User: The target is a nucleotidyltransferase domain-containing protein from Micrococcaceae.

Target sequence: MIQAAKGTDLFIEFLSQRIGLWPLSPLQVTLFGSAARGDMGNRSDIDLLFIIPDGASDDLYERIADLAVEAYGLTGNDVRPMTYEAAEVHVAPIFDSITSEGIHVYGDEGWLRRRLAGKTAA

Starting nanobody, numbered sequentially along its chain: QVQLQESGGGLVQAGGSLRLSCAVSGITVSDYDVYWYRQAPGKQRELVAIIKSNGKTYYADSAKGRFTISRDNTKNTVYLQMDNLKPEDTAVYYCNAQDPIDSYWGQGTQVTVSS

A model of the two together, with the target as the first chain:
Amino acid sequence: MIQAAKGTDLFIEFLSQRIGLWPLSPLQVTLFGSAARGDMGNRSDIDLLFIIPDGASDDLYERIADLAVEAYGLTGNDVRPMTYEAAEVHVAPIFDSITSEGIHVYGDEGWLRRRLAGKTAA
Amino acid sequence: QVQLQESGGGLVQAGGSLRLSCAVSGITVSDYDVYWYRQAPGKQRELVAIIKSNGKTYYADSAKGRFTISRDNTKNTVYLQMDNLKPEDTAVYYCNAQDPIDSYWGQGTQVTVSS
Repeated sequence: MIQAAKGTDLFIEFLSQRIGLWPLSPLQVTLFGSAARGDMGNRSDIDLLFIIPDGASDDLYERIADLAVEAYGLTGNDVRPMTYEAAEVHVAPIFDSITSEGIHVYGDEGWLRRRLAGKTAA
Repeated sequence: QVQLQESGGGLVQAGGSLRLSCAVSGITVSDYDVYWYRQAPGKQRELVAIIKSNGKTYYADSAKGRFTISRDNTKNTVYLQMDNLKPEDTAVYYCNAQDPIDSYWGQGTQVTVSS
């Protein structure tokens, strides 16, 4: 338990430090899924939500993909970046799960929650 | 079962062209973001191109202006058109289909560009 929590904190710091070096920042980055619930085994995928500004350049998408590959090399777990531009974010069960169980990595920790609170299903 | 099968690789001279295909079964490919990655021996896997479920496309710097990702929904297939190939494009090319819940990988197709 203590070592697993320490490993997760170090991983989050690694991600946050890498993202902080980017010329353009995501609005919010959140760890979710089994890794966030503490259910992760040695082979579990690591799920990362990236909320990024509308009209993001190719460079930001490339950096997100490169980070996921680098994180796989460090952890041995496949890393799945789920990337949404701000305008694409809408009420959906996955976002409810992320707001309730996710672990903050980078950016505005409340962005997703405030976006969902201001929206109704169409 | 979900399957992604890459094809279209091979040996080509520098300056030449290839079209890679990622044929998908078991899922509807337009519901997924589809990535092309490549990995050369001794190097880290790197992004080549993305086609999002909404049809928007994005390219790594190394691919811009030379490669085109596209999707044919009637064939449930994603393509990577590679033009003006260079020896540094030599790699195994992989497709990946991803949505918020699932991620699927193909086994890869070898592209070898001779100088």

Model: All structures and changes in binding described here are predictions, not measurements.

User: What does Y58→H + P100→E + D102→E do in the first round?

Model: Predicted binding is improved, and this design becomes the parent. In CDR2, H58 stays against target Y61 and hydrogen-bonds to target D58, giving up the tyrosine's bonds to target Y61 and E85. In CDR3, E100 keeps proline's contacts and adds a hydrogen bond to target Y84, while the E102 backbone bonds to target R80. Any of the three could account for the gain.

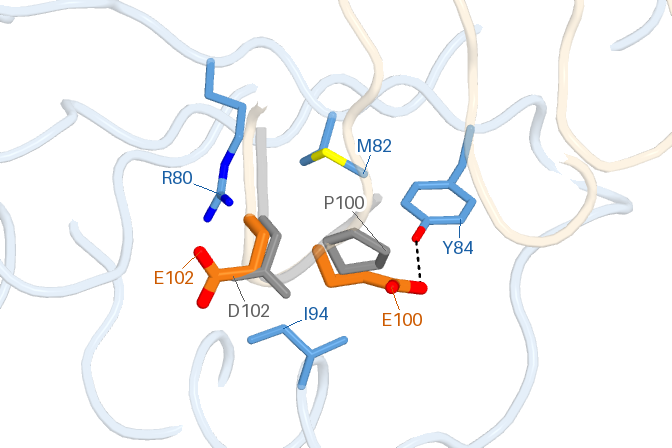
P100→E and D102→E near target R80, M82, Y84 and I94, with old side chains gray, new ones orange and target residues blue. Throughout, dashed lines are the polar contacts of just the one model drawn; some don't hold up in repeat predictions, and the text doesn't count them.

User: What about K52→S + Y59→I + S103→D?

Model: It scores far below the parent, with no reliable binding arrangement. Serine is probably too short to replace K52, which forms a salt bridge with target E88 and hydrogen-bonds to the target T83 backbone. D103 would also bring negative charge near target D45 and D78.

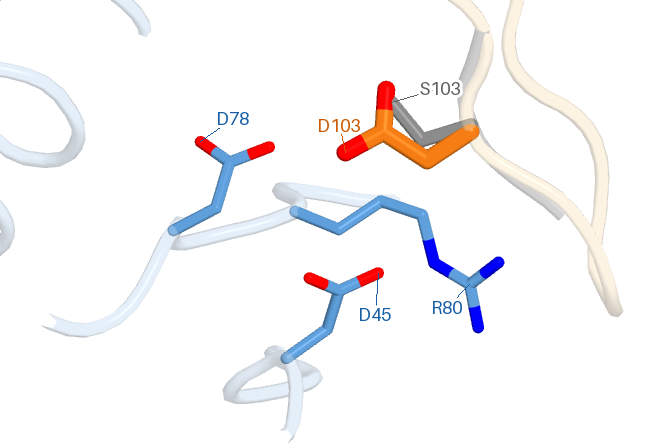
S103→D overlaid on the parent's pose, near target D45, D78 and R80.

User: And Y35→F + K56→D + Q98→R?

Model: Predicted binding is reduced. Reversing the charge at binder position 56 removes a salt bridge to target E85. R98 still bonds to the target P81 backbone, but binder residues 100 to 102 lose their backbone bonds to target R80, perhaps because the two arginines repel. Binder position 35 has little contact to lose.

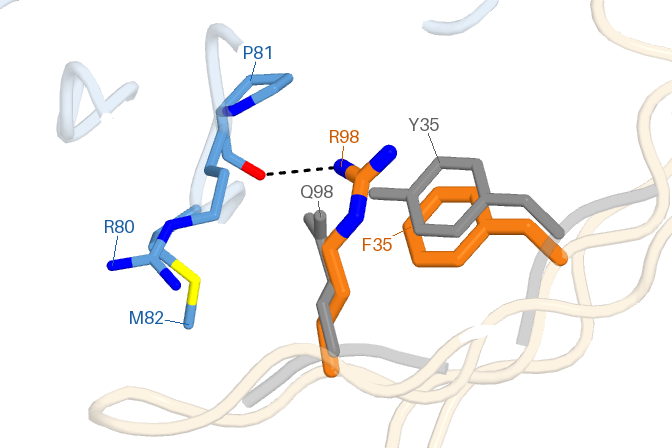
Q98→R and Y35→F with target R80, P81 and M82.

User: How does I50→F + E100→W + I101→D fare?

Model: Predicted binding is sharply reduced, and the contacts don't show why. W100 extends its packing to target F32, L49 and F95, F50 still meets target Y61, and D101 keeps the backbone bond to target R80. A larger side chain can touch more residues without the design fitting better.

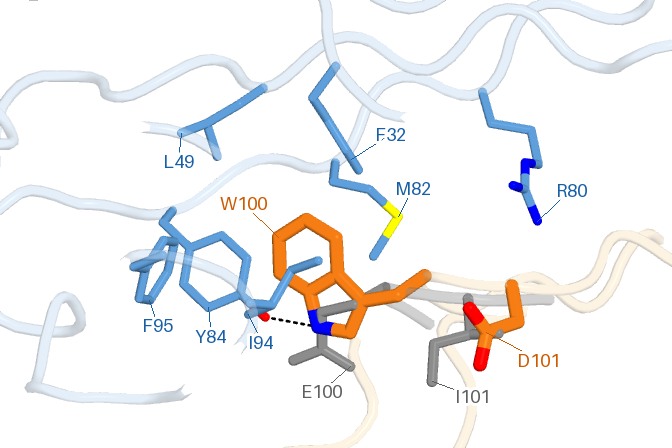
E100→W and I101→D among target F32, L49, R80, M82, Y84, I94 and F95.

User: What happens with Y59→R + D99→A + I101→T?

Model: Predicted binding is essentially unchanged, so the parent stays. Binder position 59 bonds to target D58 through its backbone, which arginine preserves, and binder D99 was only marginally in contact. T101 gains packing against target F32 and D47, possibly offsetting the hydrogen bonds lost from binder Q98 and E100.

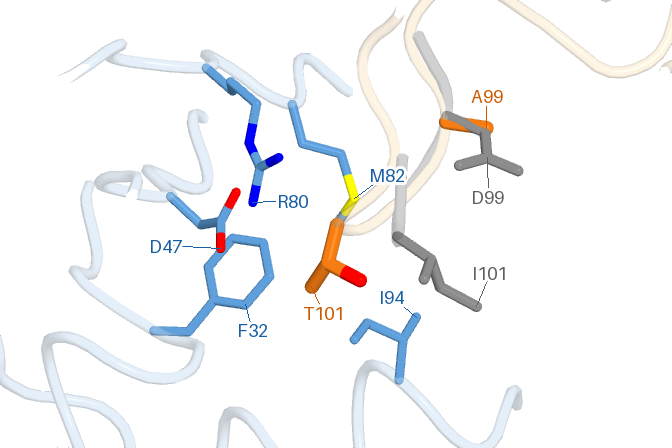
I101→T and D99→A near target F32, D47, R80 and M82.

User: And Q98→D + S103→Q?

Model: This pair scores far below the parent. D98 gains a salt bridge to target R80, and Q103 hydrogen-bonds to target D45 and D78. The bond to the target P81 backbone goes, as does binder E100's bond to R80, but the previous round tolerated both losses. Perhaps the new polar pairs don't repay the cost of shedding water.

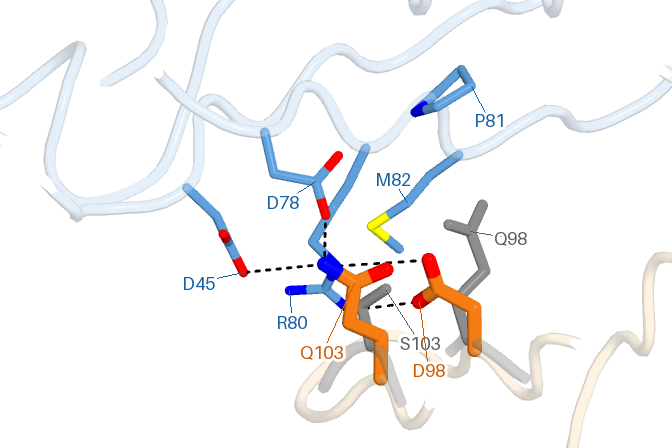
S103→Q and Q98→D near target D45, D78, R80 and P81.

User: What does D99→N + I101→T give?

Model: It scores about level with the parent and is not kept. N99 only grazes target R80, while T101 retains isoleucine's backbone bond to it. Binder E102 loses its own bond to R80 with no evident net cost.

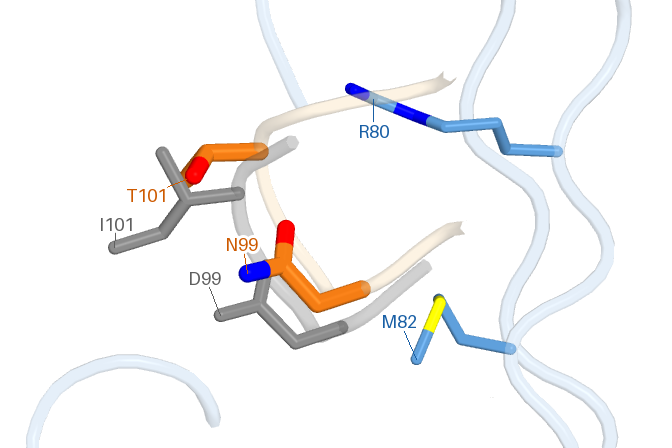
I101→T and D99→N beside target R80 and M82.

User: How about I50→R + N54→V + I101→F?

Model: Predicted binding is greatly reduced, and the binder cannot be placed with confidence. Arginine puts a long, charged chain where I50 rests on target Y61, and valine cannot supply N54's hydrogen bond to target E88. Either could be costly, and the effect of F101 cannot be separated.

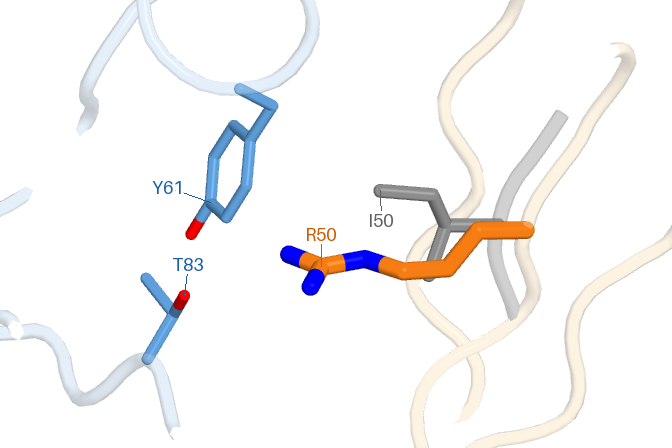
I50→R near target Y61 and T83.

User: And Y35→F + K52→G + S103→R?

Model: This falls far below the parent, without a dependable model of the complex. Glycine removes the lysine that reaches target T83 and E88, a plausible cause given the earlier serine variant. R103 might suit target D45 and D78, but would also sit near positively charged target R80.

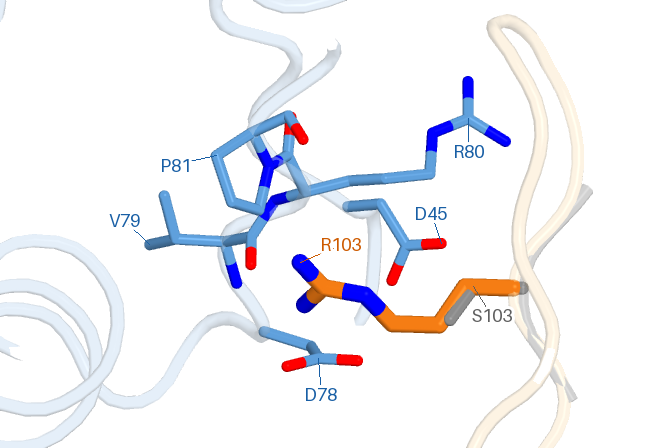
S103→R overlaid on the parent's pose, near target D45, D78, V79 and R80.

User: What comes of I50→F + D99→S?

Model: Predicted binding is much reduced. F50 still touches target Y61, but binder Y59 loses its backbone bond to target D58, and binder E100 and E102 lose theirs to target R80. Other mutations at 99 were tolerated, and both F50 designs fare badly, suggesting that the ring is too bulky here.

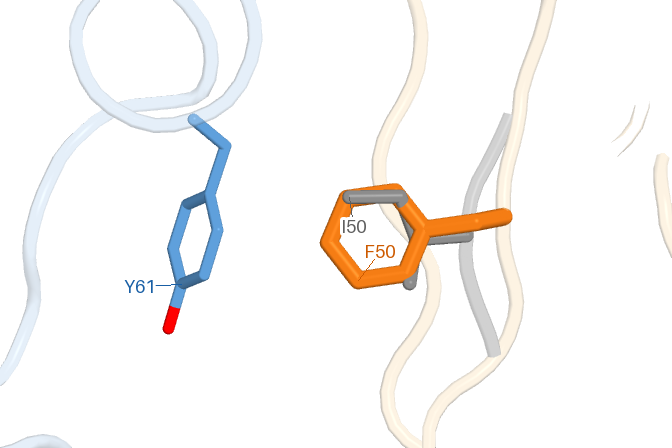
I50→F beside target Y61.

User: And N54→D + K56→L + E102→M?

Model: The design scores far below the parent. D54 replaces a hydrogen bond to target E88 with a like-charge encounter, L56 gives up the salt bridge to target E85, and M102 hardly reaches target R80. The two CDR2 mutations make the loop more negative, which probably suits these glutamates poorly.

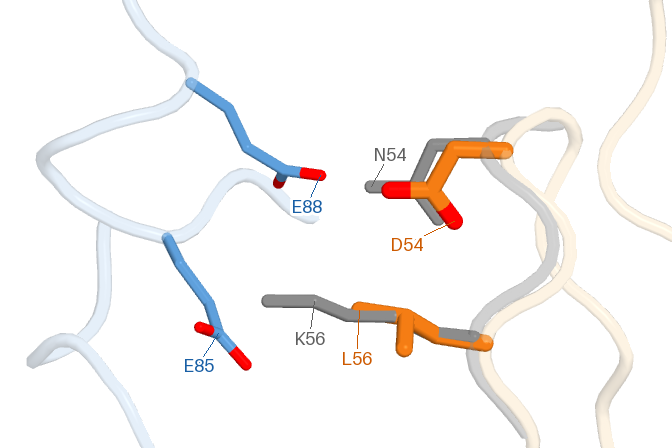
N54→D and K56→L near target E85 and E88.

User: What about I50→P + K52→R + N54→D?

Model: Predicted binding is heavily reduced, and no trustworthy pose emerges. Proline may distort the binder strand facing target Y61, arginine keeps lysine's charge but changes its reach, and D54 may again repel target E88. Their individual costs are unknown.

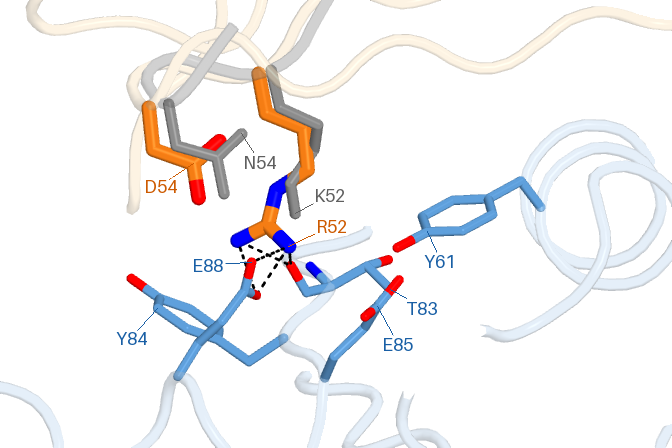
K52→R and N54→D near target Y61, T83, E85 and E88.

User: How does E100→P + I101→F + S103→M do?

Model: It scores above the parent and replaces it. Where serine touched only target R80, M103 lies across target D45, D78, V79 and R80, and its flexible, nonpolar chain may suit the carbon portions of these residues. F101 adds packing on target I94. The restored P100 still meets target M82 and I94. Hydrogen bonds from binder positions 98 and 100 are lost, so better packing plausibly drives the combined gain.

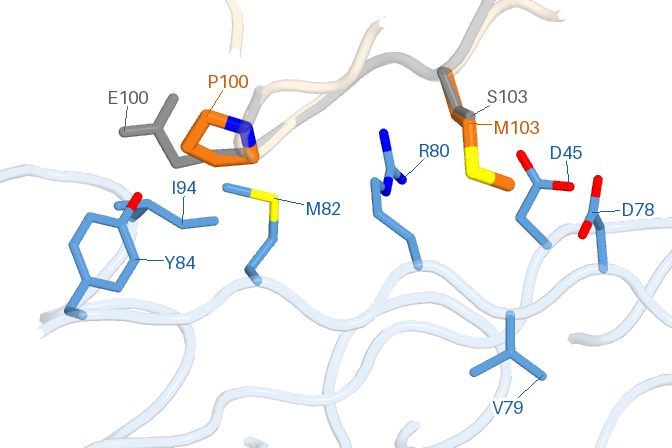
E100→P and S103→M near target D45, D78, V79, R80, M82 and I94.

User: And K52→H + H58→I?

Model: Against the new parent, predicted binding is strongly reduced. H52 rests on target Y61 but loses lysine's links to target T83 and E88, and binder I50 comes off Y61. I58 trades a hydrogen bond to target D58 for packing. The earlier replacements of K52 make its loss the likelier cause.

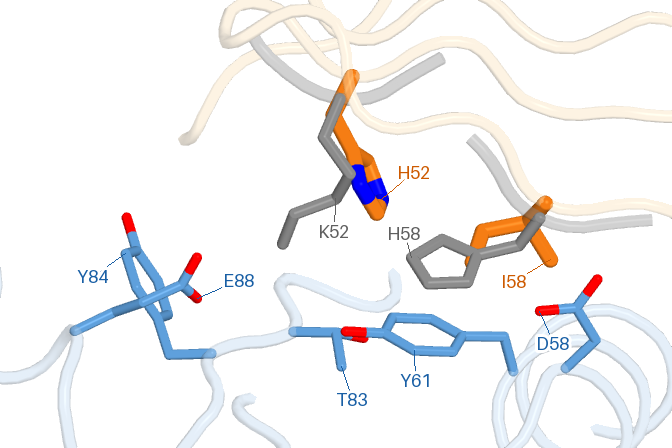
H58→I and K52→H near target D58, Y61, T83 and E88.

User: What does H58→A + Q98→T do?

Model: It scores below the parent. A58 touches target D58 and Y61 without histidine's hydrogen bond, and T98 keeps target R80 but loses target M82. Binder W105 also loses its bond to target D78, although contacts appear elsewhere. The smaller side chains may fill their sites less well.

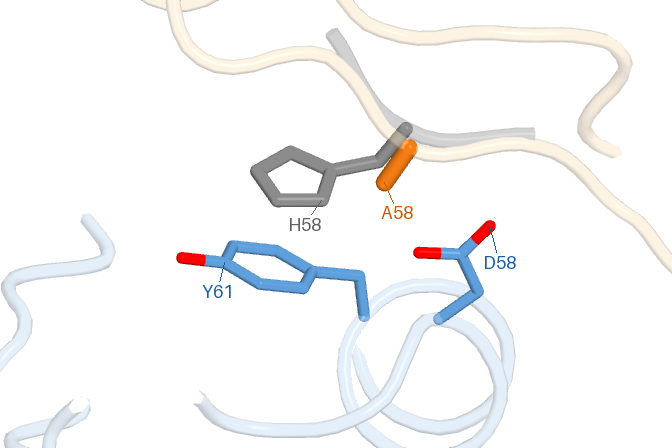
H58→A beside target D58 and Y61.

User: How about Q98→E + M103→N?

Model: Predicted binding is reduced by a wide margin. N103 hydrogen-bonds to target D78 but gives up methionine's packing on target D45 and V79. E98 loses target M82, and the binder F101 backbone releases target R80. As with Q98→D + S103→Q, an acid paired with an amide seems ill suited to this patch.

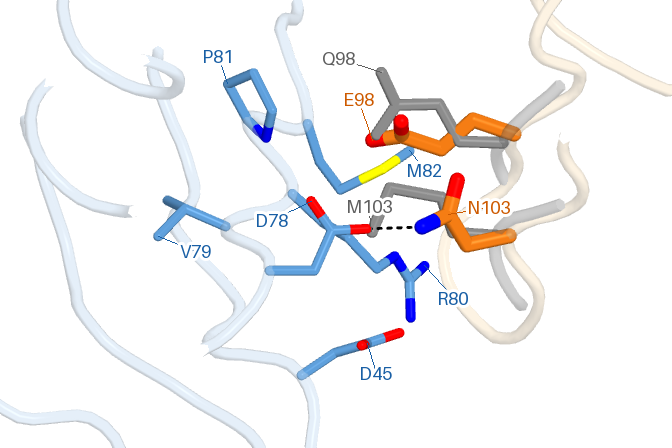
M103→N and Q98→E near target D45, D78, V79, R80 and M82.

User: And H58→I + Q98→I?

Model: Predicted binding is improved, making this the parent. I98 packs along target R80, P81 and M82, adding P81 to glutamine's contacts. I58 lies against target D58 and Y61, and binder K52 now touches Y61 too. Nonpolar packing appears to suit these sites, though neither mutation is isolated. The result also points to K52→H as the liability in the earlier I58 design.

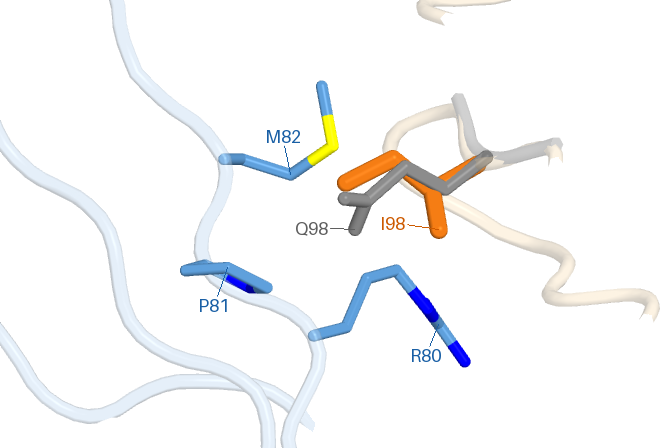
Q98→I beside target R80, P81 and M82.

User: What happens with K52→G + K56→R + Y59→D?

Model: It scores far below the parent, and its placement on the target is uncertain. Glycine cannot make K52's contacts with target Y61, T83 and E88. R56 could in principle still pair with target E85, while D59 adds negative charge near target D58. Losing K52 is again the leading suspect.

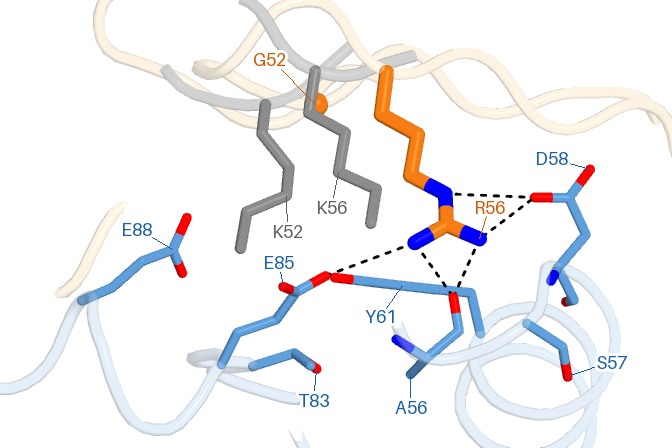
K56→R and K52→G near target D58, Y61, T83, E85 and E88.

User: Which design is best overall, and what does this target want?

Model: The best comes from the H58→I + Q98→I round, with predicted binding greatly improved over the start. Its net mutations are Y58→I + Q98→I + I101→F + D102→E + S103→M.

Final sequence: QVQLQESGGGLVQAGGSLRLSCAVSGITVSDYDVYWYRQAPGKQRELVAIIKSNGKTIYADSAKGRFTISRDNTKNTVYLQMDNLKPEDTAVYYCNAIDPFEMYWGQGTQVTVSS

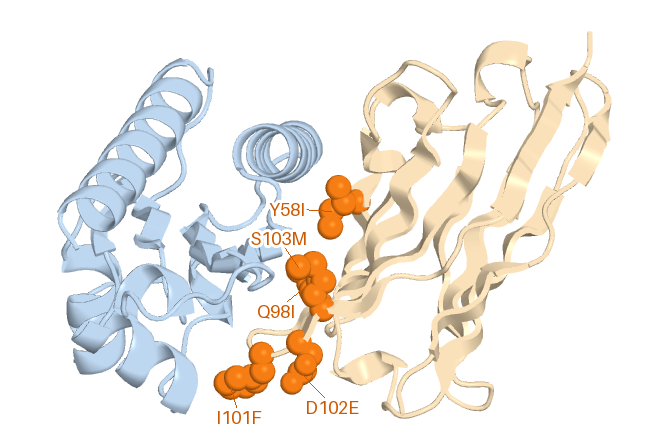
The final complex, with the target pale blue, the binder pale orange and side chains that differ from the start as orange spheres.

In CDR2, the predictions favor positive charges and hydrogen-bond donors facing the target's glutamates: binder K52 and N54 at target E88, and binder K56 at target E85. Around target Y61 they favor medium-sized nonpolar side chains, as in binder I50 and I58.

In CDR3 they favor nonpolar packing, with I98 along target R80 to M82, P100 and F101 against target I94, and M103 across target D45 and D78 to R80. Binder position 99 appears tolerant. The framework, never varied here, adds packing from Y37 and L47 on the target helix spanning E62 to V69, plus salt bridges from R45 to target D78 and from K64 to target D58.

The predictions disfavor designs that replace binder K52, put phenylalanine, arginine or proline at 50, or carry acids at 54, 56 or 98. They also disfavor trading the packing at 98 and 103 for polar contacts. Every round combines mutations, so these preferences for single positions remain inferences.